# Side-chain changes in a minibinder against a YchJ-like protein

The target was a YchJ-like middle NTF2-like domain-containing protein from Gammaproteobacteria.

Target sequence: MLCPCGSSLSFNACCQLYITQQVLAKTPELLMRSRFSAYATKNGQYIFETYGTAQRLKQSINEIQSWADECSWIALTIHHSDETTVEFSAYYIVDNTLCELREKSNFTMEQNQWRYIDGQIIVHNEIRKVNRNDLCPCNNYPTAWSVKKGKKFKHCCAK

Starting binder sequence: DLMERLKGAGSDLNLAFHLLLRRVRKKLEKALENGGDPEKLKEIKEEYKEVMEYMEKKVKEFQ

Here is the predicted structure of the unmutated complex.
């Protein structure tokens, strides 16, 4: 399986290393990629643990897990990143509706580990409905983690 | 206003509110397509108020 984050590496050679805590993410961009991959692989614990300490206390693992489970996670696009911020778009499907969430996210270092703090939402829109027999929307995005040209949505990202 | 404060609360909270509001919106659309039964519309209005109260509470926890 290619990594959901769009690195073109296999998942087990990419974000799985971060999610299983074998390697620490060295940059905000790597942390953001790993958090998206955790959403796509339904790992609410990793999403919870990678919040900053103060923010984590205000989160519920069960709620985070429910949000991850409800959506099909299609693609991640990194628009810009610097020392402490990442601007990204996450594309996801809920109830056969393709959505874009674009955020400029803030990160900080806590105990030598990057943590997600908060961010400013730039876009959160419903793009269009996707019929089960349509070509899968993942064919329209630069992320290659589920590139299967010619596959219908029901046989690709709808599962 | 709550929606403006929500823009600064981060992507995870924004996702959660989108999903909750979407559930309410779908129920409203279906109820209106089915003739707009007043009892159903009242139940949906109450659910919307509960979602807004939850959203307000969560946004305050982040500020």

All structures and binding effects described here were inferred by computation, and none was observed experimentally.

## 1. Candidate D12P

Binder D12, near the start of helix 2, formed a salt bridge with target R35 and hydrogen bonds with target Y39 and Y51. D12P was expected to enhance affinity greatly, and this candidate became the template, the design on which further changes were made. Proline gave up those polar bonds and packed against target Y51 and Y116. Its ring probably suited these aromatic neighbours, and its rigid backbone is well tolerated in a helix's first turn.

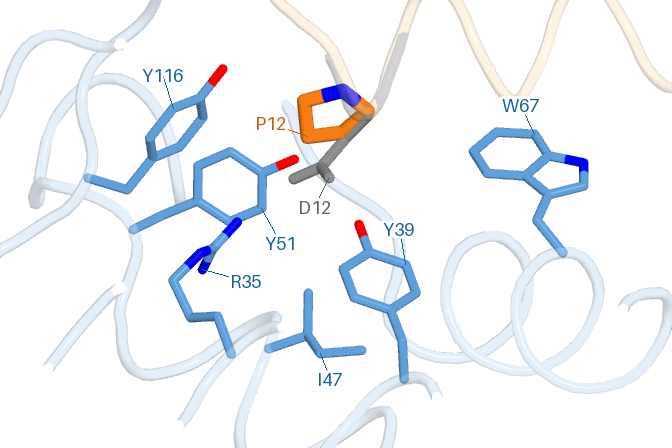
Binder change D12P beside target R35, Y39, Y51 and Y116, with the old side chain gray, the new one orange and target residues blue. Only one of the repeated predictions is pictured each time, with dashes for its possible hydrogen bonds; the text follows the consensus of the predictions, so the two can differ.

## 2. Candidate R23K/E47A/F62M

In binder helix 2, R23 paired with target E70. In helix 3, E47 had no lasting target contact and F62 rested on target Q55. The modelled interface improved, making this the new template. K23 and M62 kept their predecessors' partners, A47 made no steady contact, and binder K58 gained a salt bridge to target E63. That bridge may have helped, but no single change could be credited.

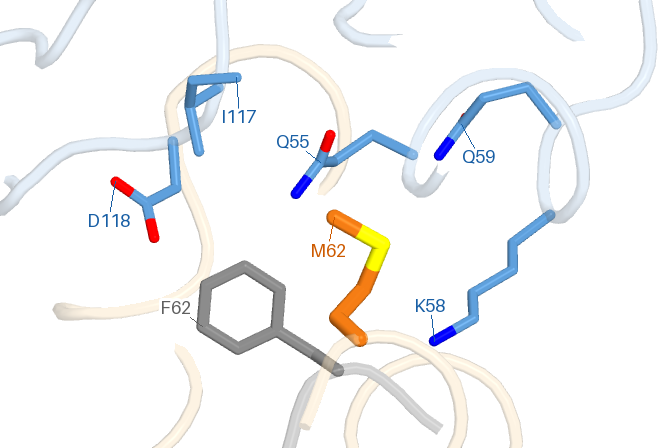
Binder change F62M near target Q55, K58 and Q59.

## 3. Candidate L15F

Binder L15, in helix 2, packed against W73 and Y92 on the target's strands. The phenylalanine candidate was expected to be a much weaker binder and was set aside. F15 also reached target W67 and C71, while binder K58 lost its bridge to target E63. The ring may have sat awkwardly in that direction, so that broader contact did not mean better fit.

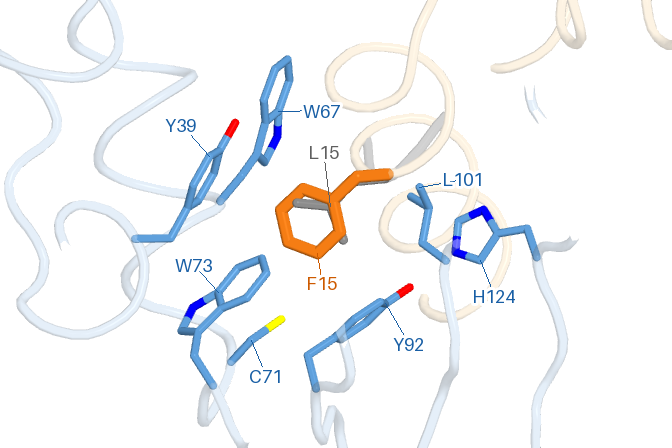
Binder change L15F among target W67, C71, W73 and Y92.

## 4. Candidate L15I/H18Y

This candidate replaced binder L15, which lay on target W73 and Y92, and binder H18, which touched target Y92, H124 and E126 and hydrogen-bonded to E126. The pair was expected to reduce affinity, so the template stood. Both new residues kept the old contacts, with I15 adding target L101 and Y18 adding target C99. The contacts did not explain the decline.

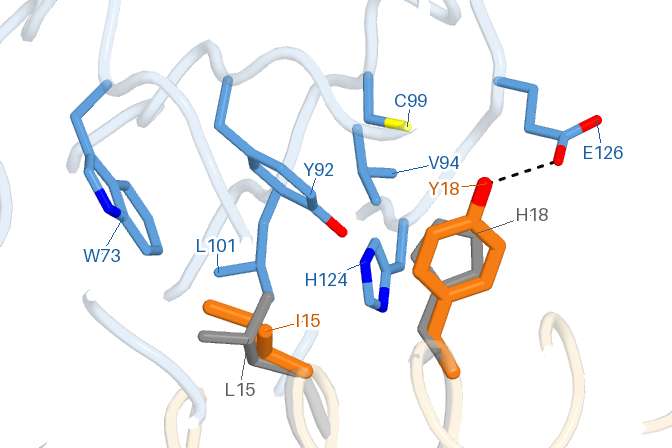
Binder changes L15I/H18Y with target W73, Y92, C99, L101, H124 and E126.

## 5. Candidate L15Y/R22V

Binder L15, against target W73 and Y92, was changed along with R22, which packed on target V94 and D95 and formed salt bridges with D95 and E126. The result was expected to be a stronger binder and became the template. Y15 extended its packing to target Y39 and L101, while V22 kept the packing without the bridges. Binder L13 gained contact with target W67, although binder L19 lost target C71 and V94, and binder E29 came near the like-charged target D95.

Tyrosine reached different neighbours than phenylalanine had, perhaps because its hydroxyl favored another ring orientation. Its contribution could not be separated from that of R22V.

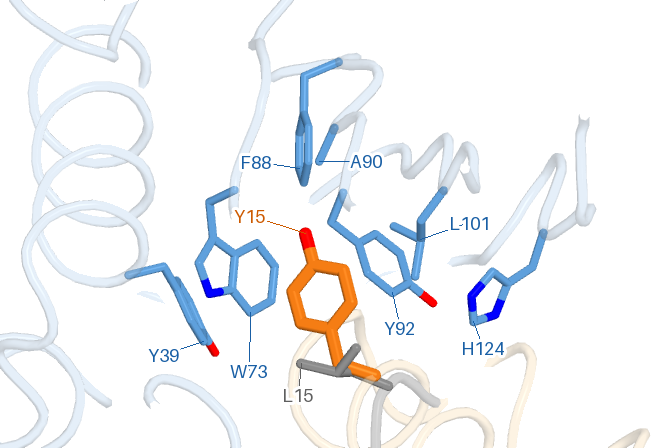
Binder change L15Y among target Y39, W73, Y92 and L101.

## 6. Candidate H18D/E61S

Binder H18 lay against target Y92, C99, H124 and E126, and binder E61 made a backbone hydrogen bond with target K58. The modelled interface deteriorated sharply, and neither change was kept. No reliable binding arrangement emerged. Aspartate would remove the ring and put a negative charge near target E126, a plausible cause, though E61S may have contributed.

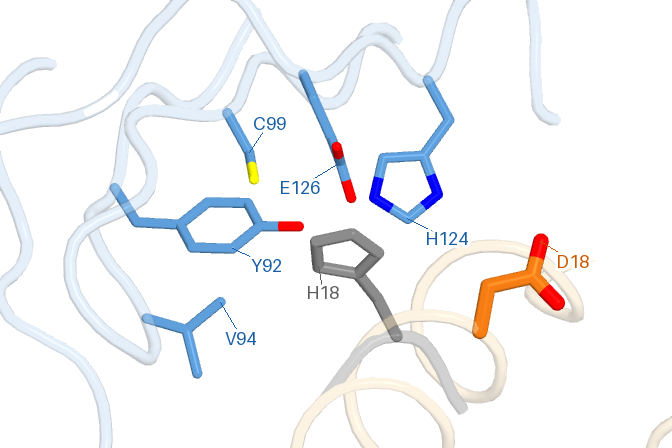
Binder change H18D near target Y92, C99, H124 and E126.

## 7. Candidate P12I/Y15I/H18Y

Three residues of binder helix 2 were replaced: P12, on target Y51 and Y116; Y15, on target Y39, W73, Y92 and L101; and H18, beside target H124 and E126. Affinity was expected to fall steeply, and the template was retained. I12 packed instead on target Y39, I64 and W67, I15 lost target Y39, and Y18 added target V94. Binder S11 lost hydrogen bonds to target E103 and Y116, suggesting that the start of the helix had been unseated.

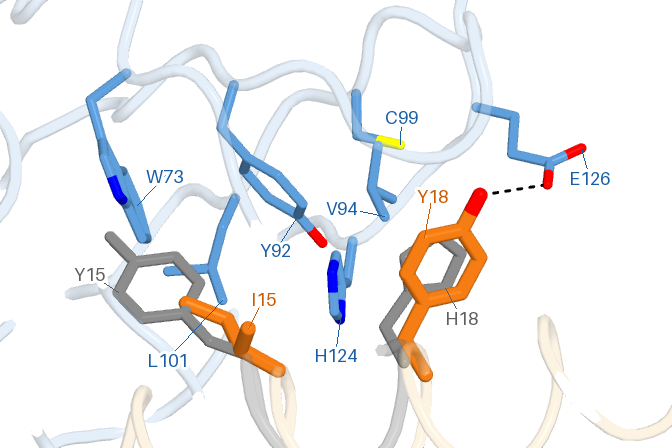
Binder changes Y15I/H18Y with target W73, Y92, V94, L101, H124 and E126.

## 8. Candidate G10S/A16F/R25I

Binder G10, in the loop before helix 2, made a backbone hydrogen bond with target G119. Binder A16 touched target W67, and R25 paired with target E126. This candidate was expected to bind far more weakly and was dropped. It could not be placed confidently on the target. Serine may have restricted the loop, phenylalanine may have crowded the tryptophan, and isoleucine could not form the salt bridge.

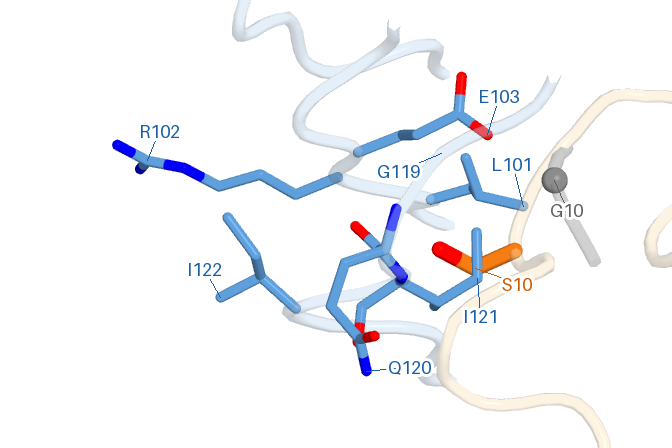
Binder change G10S, overlaid on the template's pose, near target E103, G119, Q120 and I121.

## 9. Candidate A16R/R25V

Binder A16, against target W67, was changed together with R25, the partner of target E126. A large reduction in affinity was expected, leaving the template in place. R16 formed salt bridges with target E63 and E70 and a hydrogen bond with target S66, while V25 had no stable partner. The binder shifted, and its K7 and G10 lost their backbone bonds to target G119, Q120 and I121. The new charge pairs apparently could not make up for these losses.

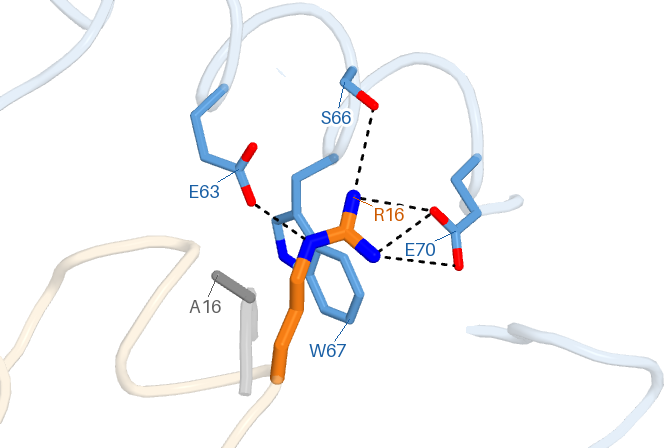
Binder change A16R with target E63, S66, W67 and E70.

## 10. Candidate A16D/K23R

Binder A16 rested on target W67, and K23 paired with target E70. With both changed, the modelled interface deteriorated severely, and the candidate was discarded. Its position on the target was uncertain. Arginine at 23 had paired with E70 in earlier designs, so the likelier cause was aspartate, which would bring a charge against the tryptophan on an already acidic target helix.

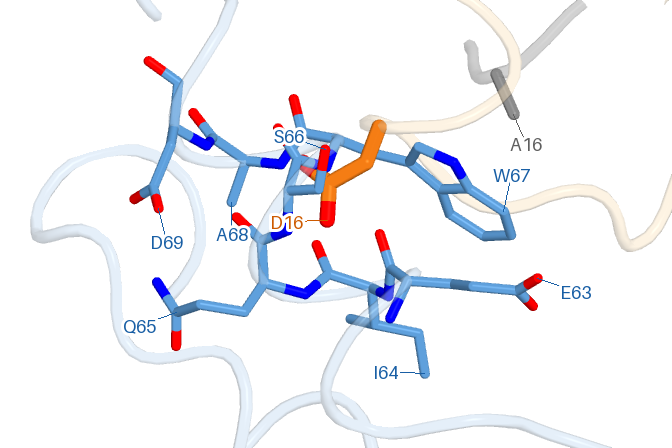
Binder change A16D, overlaid on the template's pose, near target E63, S66 and W67.

## 11. Candidate P12S

Binder P12 packed against target Y51 and Y116. Serine here was expected to reduce affinity substantially, so proline stayed. S12 hydrogen-bonded to target Y39 and Y51, as the original aspartate had, but binder G10 and S11 lost hydrogen bonds to target G119 and E103, respectively. Proline's compact, rigid ring probably positioned this segment better than the polar residues or isoleucine did.

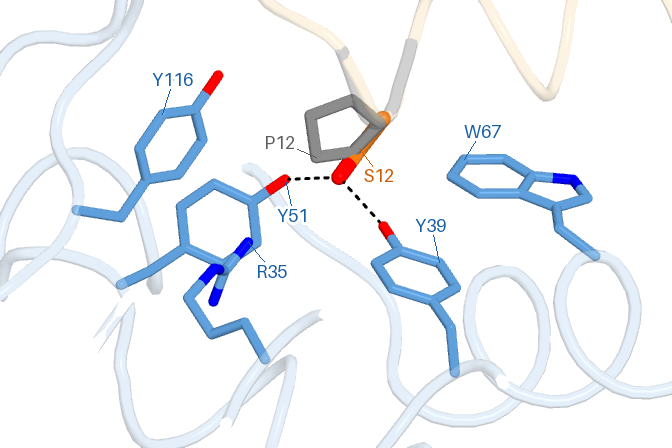
Binder change P12S with target Y39, Y51 and Y116.

## 12. Candidate K7F/K23P

Binder K7, in helix 1, made backbone hydrogen bonds with target Q120 and I121, while K23 paired with target E70. The candidate was expected to be a far weaker binder and was not adopted. It bound in a different pose, with the F7 backbone bonded to target Q59 and P23 lacking a steady contact. Proline this deep in a helix breaks the backbone hydrogen bonding and may have distorted it, though K7F was not tested alone.

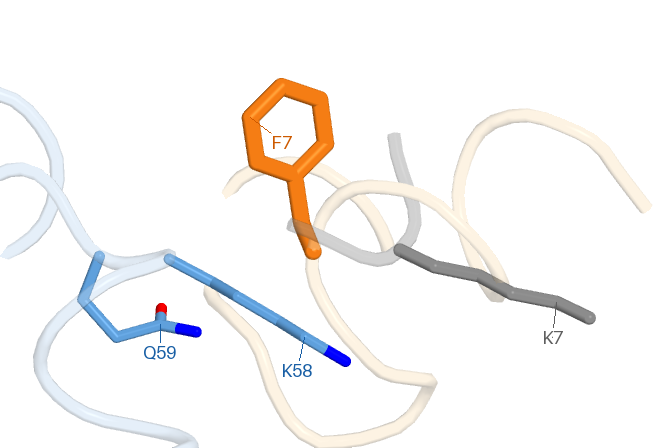
Binder change K7F near target K58 and Q59, with the old binder overlaid on the new pose.

## 13. Candidate A16G/L19F/K58E

Binder A16 and L19 both touched target W67, L19 also touched target E70, and binder K58 paired with target E63. The changes were expected to reduce affinity greatly, and none was carried forward. No dependable complex was predicted. Glycine could loosen the helix, phenylalanine could crowd the tryptophan, and glutamate would turn a charge attraction into a repulsion.

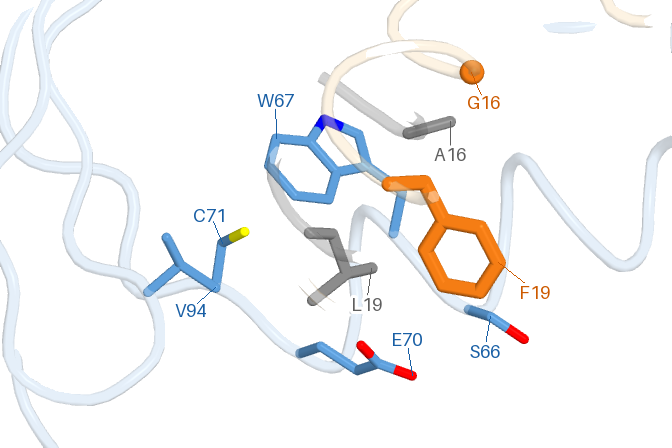
Binder changes A16G/L19F near target W67, E70, C71 and V94.

## 14. Candidate L19E

Binder L19, in helix 2, packed against target W67 and E70. With glutamate in its place, the modelled interface deteriorated drastically, so leucine remained. This change alone left the binder without a well-defined pose. It probably both removed hydrophobic cover from the tryptophan and repelled target E70.

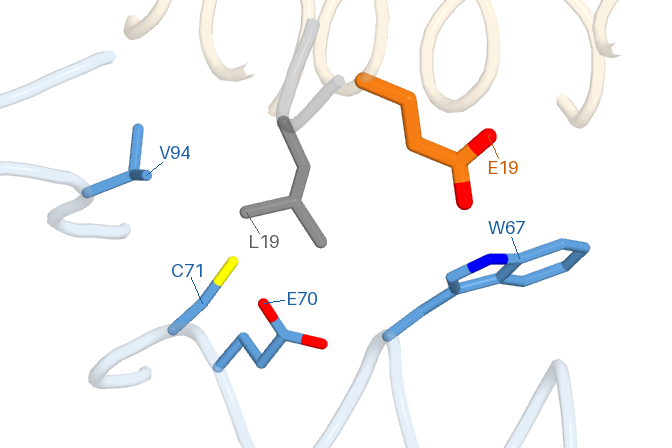
Binder change L19E, overlaid on the template's pose, near target W67, E70, C71 and V94.

## 15. Candidate A16V/L19E/E61D

Binder A16 and L19 shared target W67, and binder E61 made a backbone hydrogen bond with target K58. The combination was expected to bind much more weakly than the template, which was kept. Again, no reliable pose was found. Since L19E had done this by itself, little could be learned about the other changes.

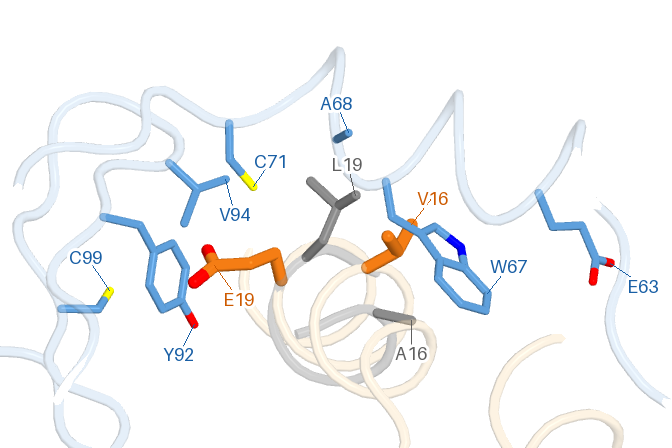
Binder changes A16V/L19E, overlaid on the template's pose, near target E63, W67, C71 and V94.

## 16. Candidate K58R

Binder K58, in helix 3, formed a salt bridge with target E63. Arginine was expected to reduce affinity sharply and was not retained. R58 preserved the bridge and added a hydrogen bond to the backbone of target K58, but binder K7 lost its bond to target Q120 and binder L13 left target W67. The larger group may have nudged the binder, although these differences hardly explained so large a decline.

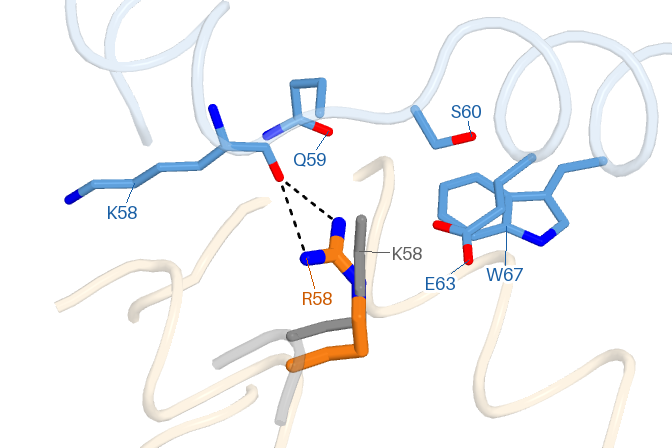
Binder change K58R with target K58, Q59 and E63.

## 17. Candidate R25K/Y54S/K58L

Binder R25 paired with target E126, while binder Y54 and K58 held target E63 through a hydrogen bond and a salt bridge. A much weaker binder was expected, and the template was unchanged. The complex could not be modelled confidently. Lysine preserved the charge at 25, so losing both partners of target E63 seemed the likelier cause.

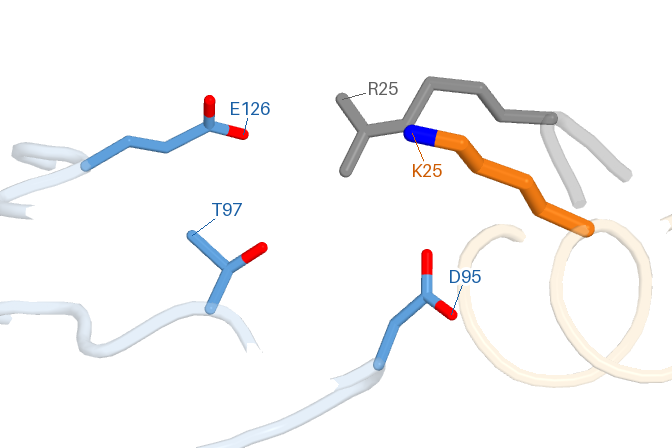
Binder change R25K near target D95, T97 and E126.

## 18. Candidate K7R/V22A/K26E

Binder K7 bonded through its backbone to target Q120 and I121, V22 packed on target V94 and D95, and K26 paired with target D95. The modelled interface deteriorated greatly, and the changes were set aside. No clear binding mode remained. Alanine would offer less packing, and glutamate would join binder E29 in repelling target D95, though neither effect was isolated.

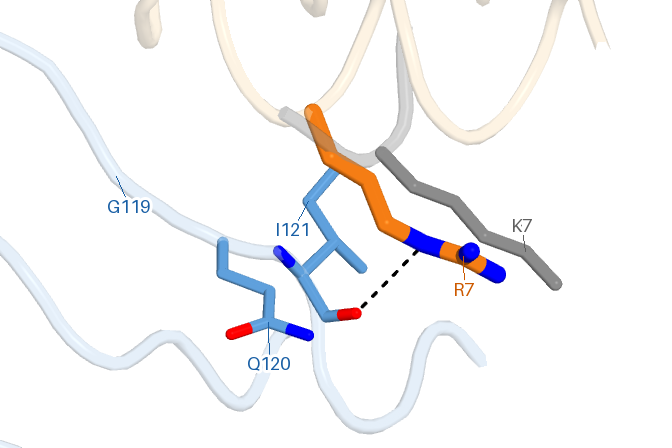
Binder change K7R near target G119, Q120 and I121.

## 19. Candidate G8S/A9K

Binder G8 and A9, at the end of helix 1, only grazed the target around D118 and G119. The changes were expected to reduce affinity severely and were not kept. The binder's placement became uncertain, which such light contacts did not explain. Small residues may have been needed for the turn that presented the binder's backbone to the target strand.

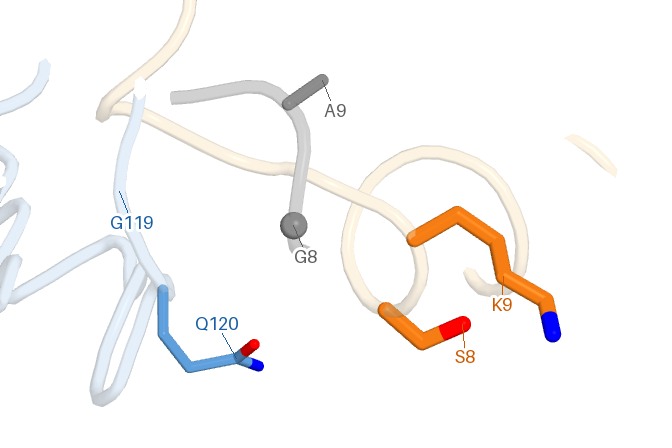
Binder changes G8S/A9K, overlaid on the template's pose, near target G119 and Q120.

## The final design and the target's preferences

The best design was candidate 5, carrying D12P/L15Y/R22V/R23K/E47A/F62M. Its interface was predicted with confidence, and it was expected to be a much stronger binder than the starting design.

Final binder sequence: DLMERLKGAGSPLNYAFHLLLVKVRKKLEKALENGGDPEKLKEIKEAYKEVMEYMEKKVKEMQ

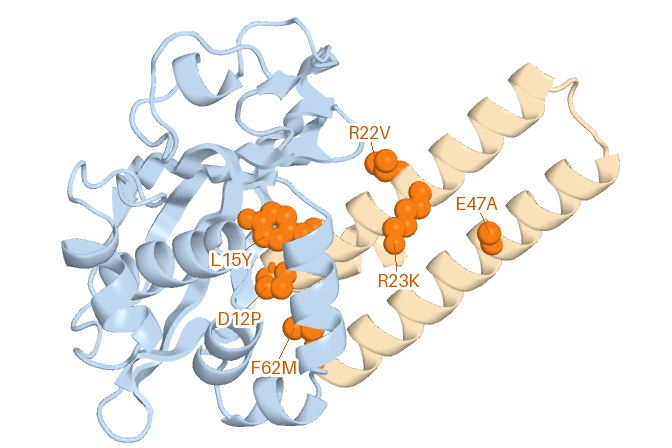
The final complex, with the target pale blue, the binder pale orange and side chains that differ from the start shown as orange spheres.

The predictions favored a binder whose K7 and G10 backbone bonded to target G119, Q120 and I121, with small residues at 8 to 10 and S11 bonded to target E103 and Y116. Along binder helix 2, they favored proline at 12 against target Y51 and Y116, alanine at 16 and leucine at 19 against target W67, and histidine at 18 beside target H124 and E126. Tyrosine at 15, among target Y39, W73, Y92 and L101, was favored in combination with valine at 22. Around this core, binder K23, R25 and K26 met target E70, E126 and D95, while binder Y54 and K58 held target E63.

The predictions disfavored acidic residues at binder positions 16, 18, 19, 26 and 58, bulk at 16, and proline at 23, although only L19E among these was tested alone. Serine at 12, phenylalanine at 15 and arginine at 58 were each disfavored individually despite making new contacts.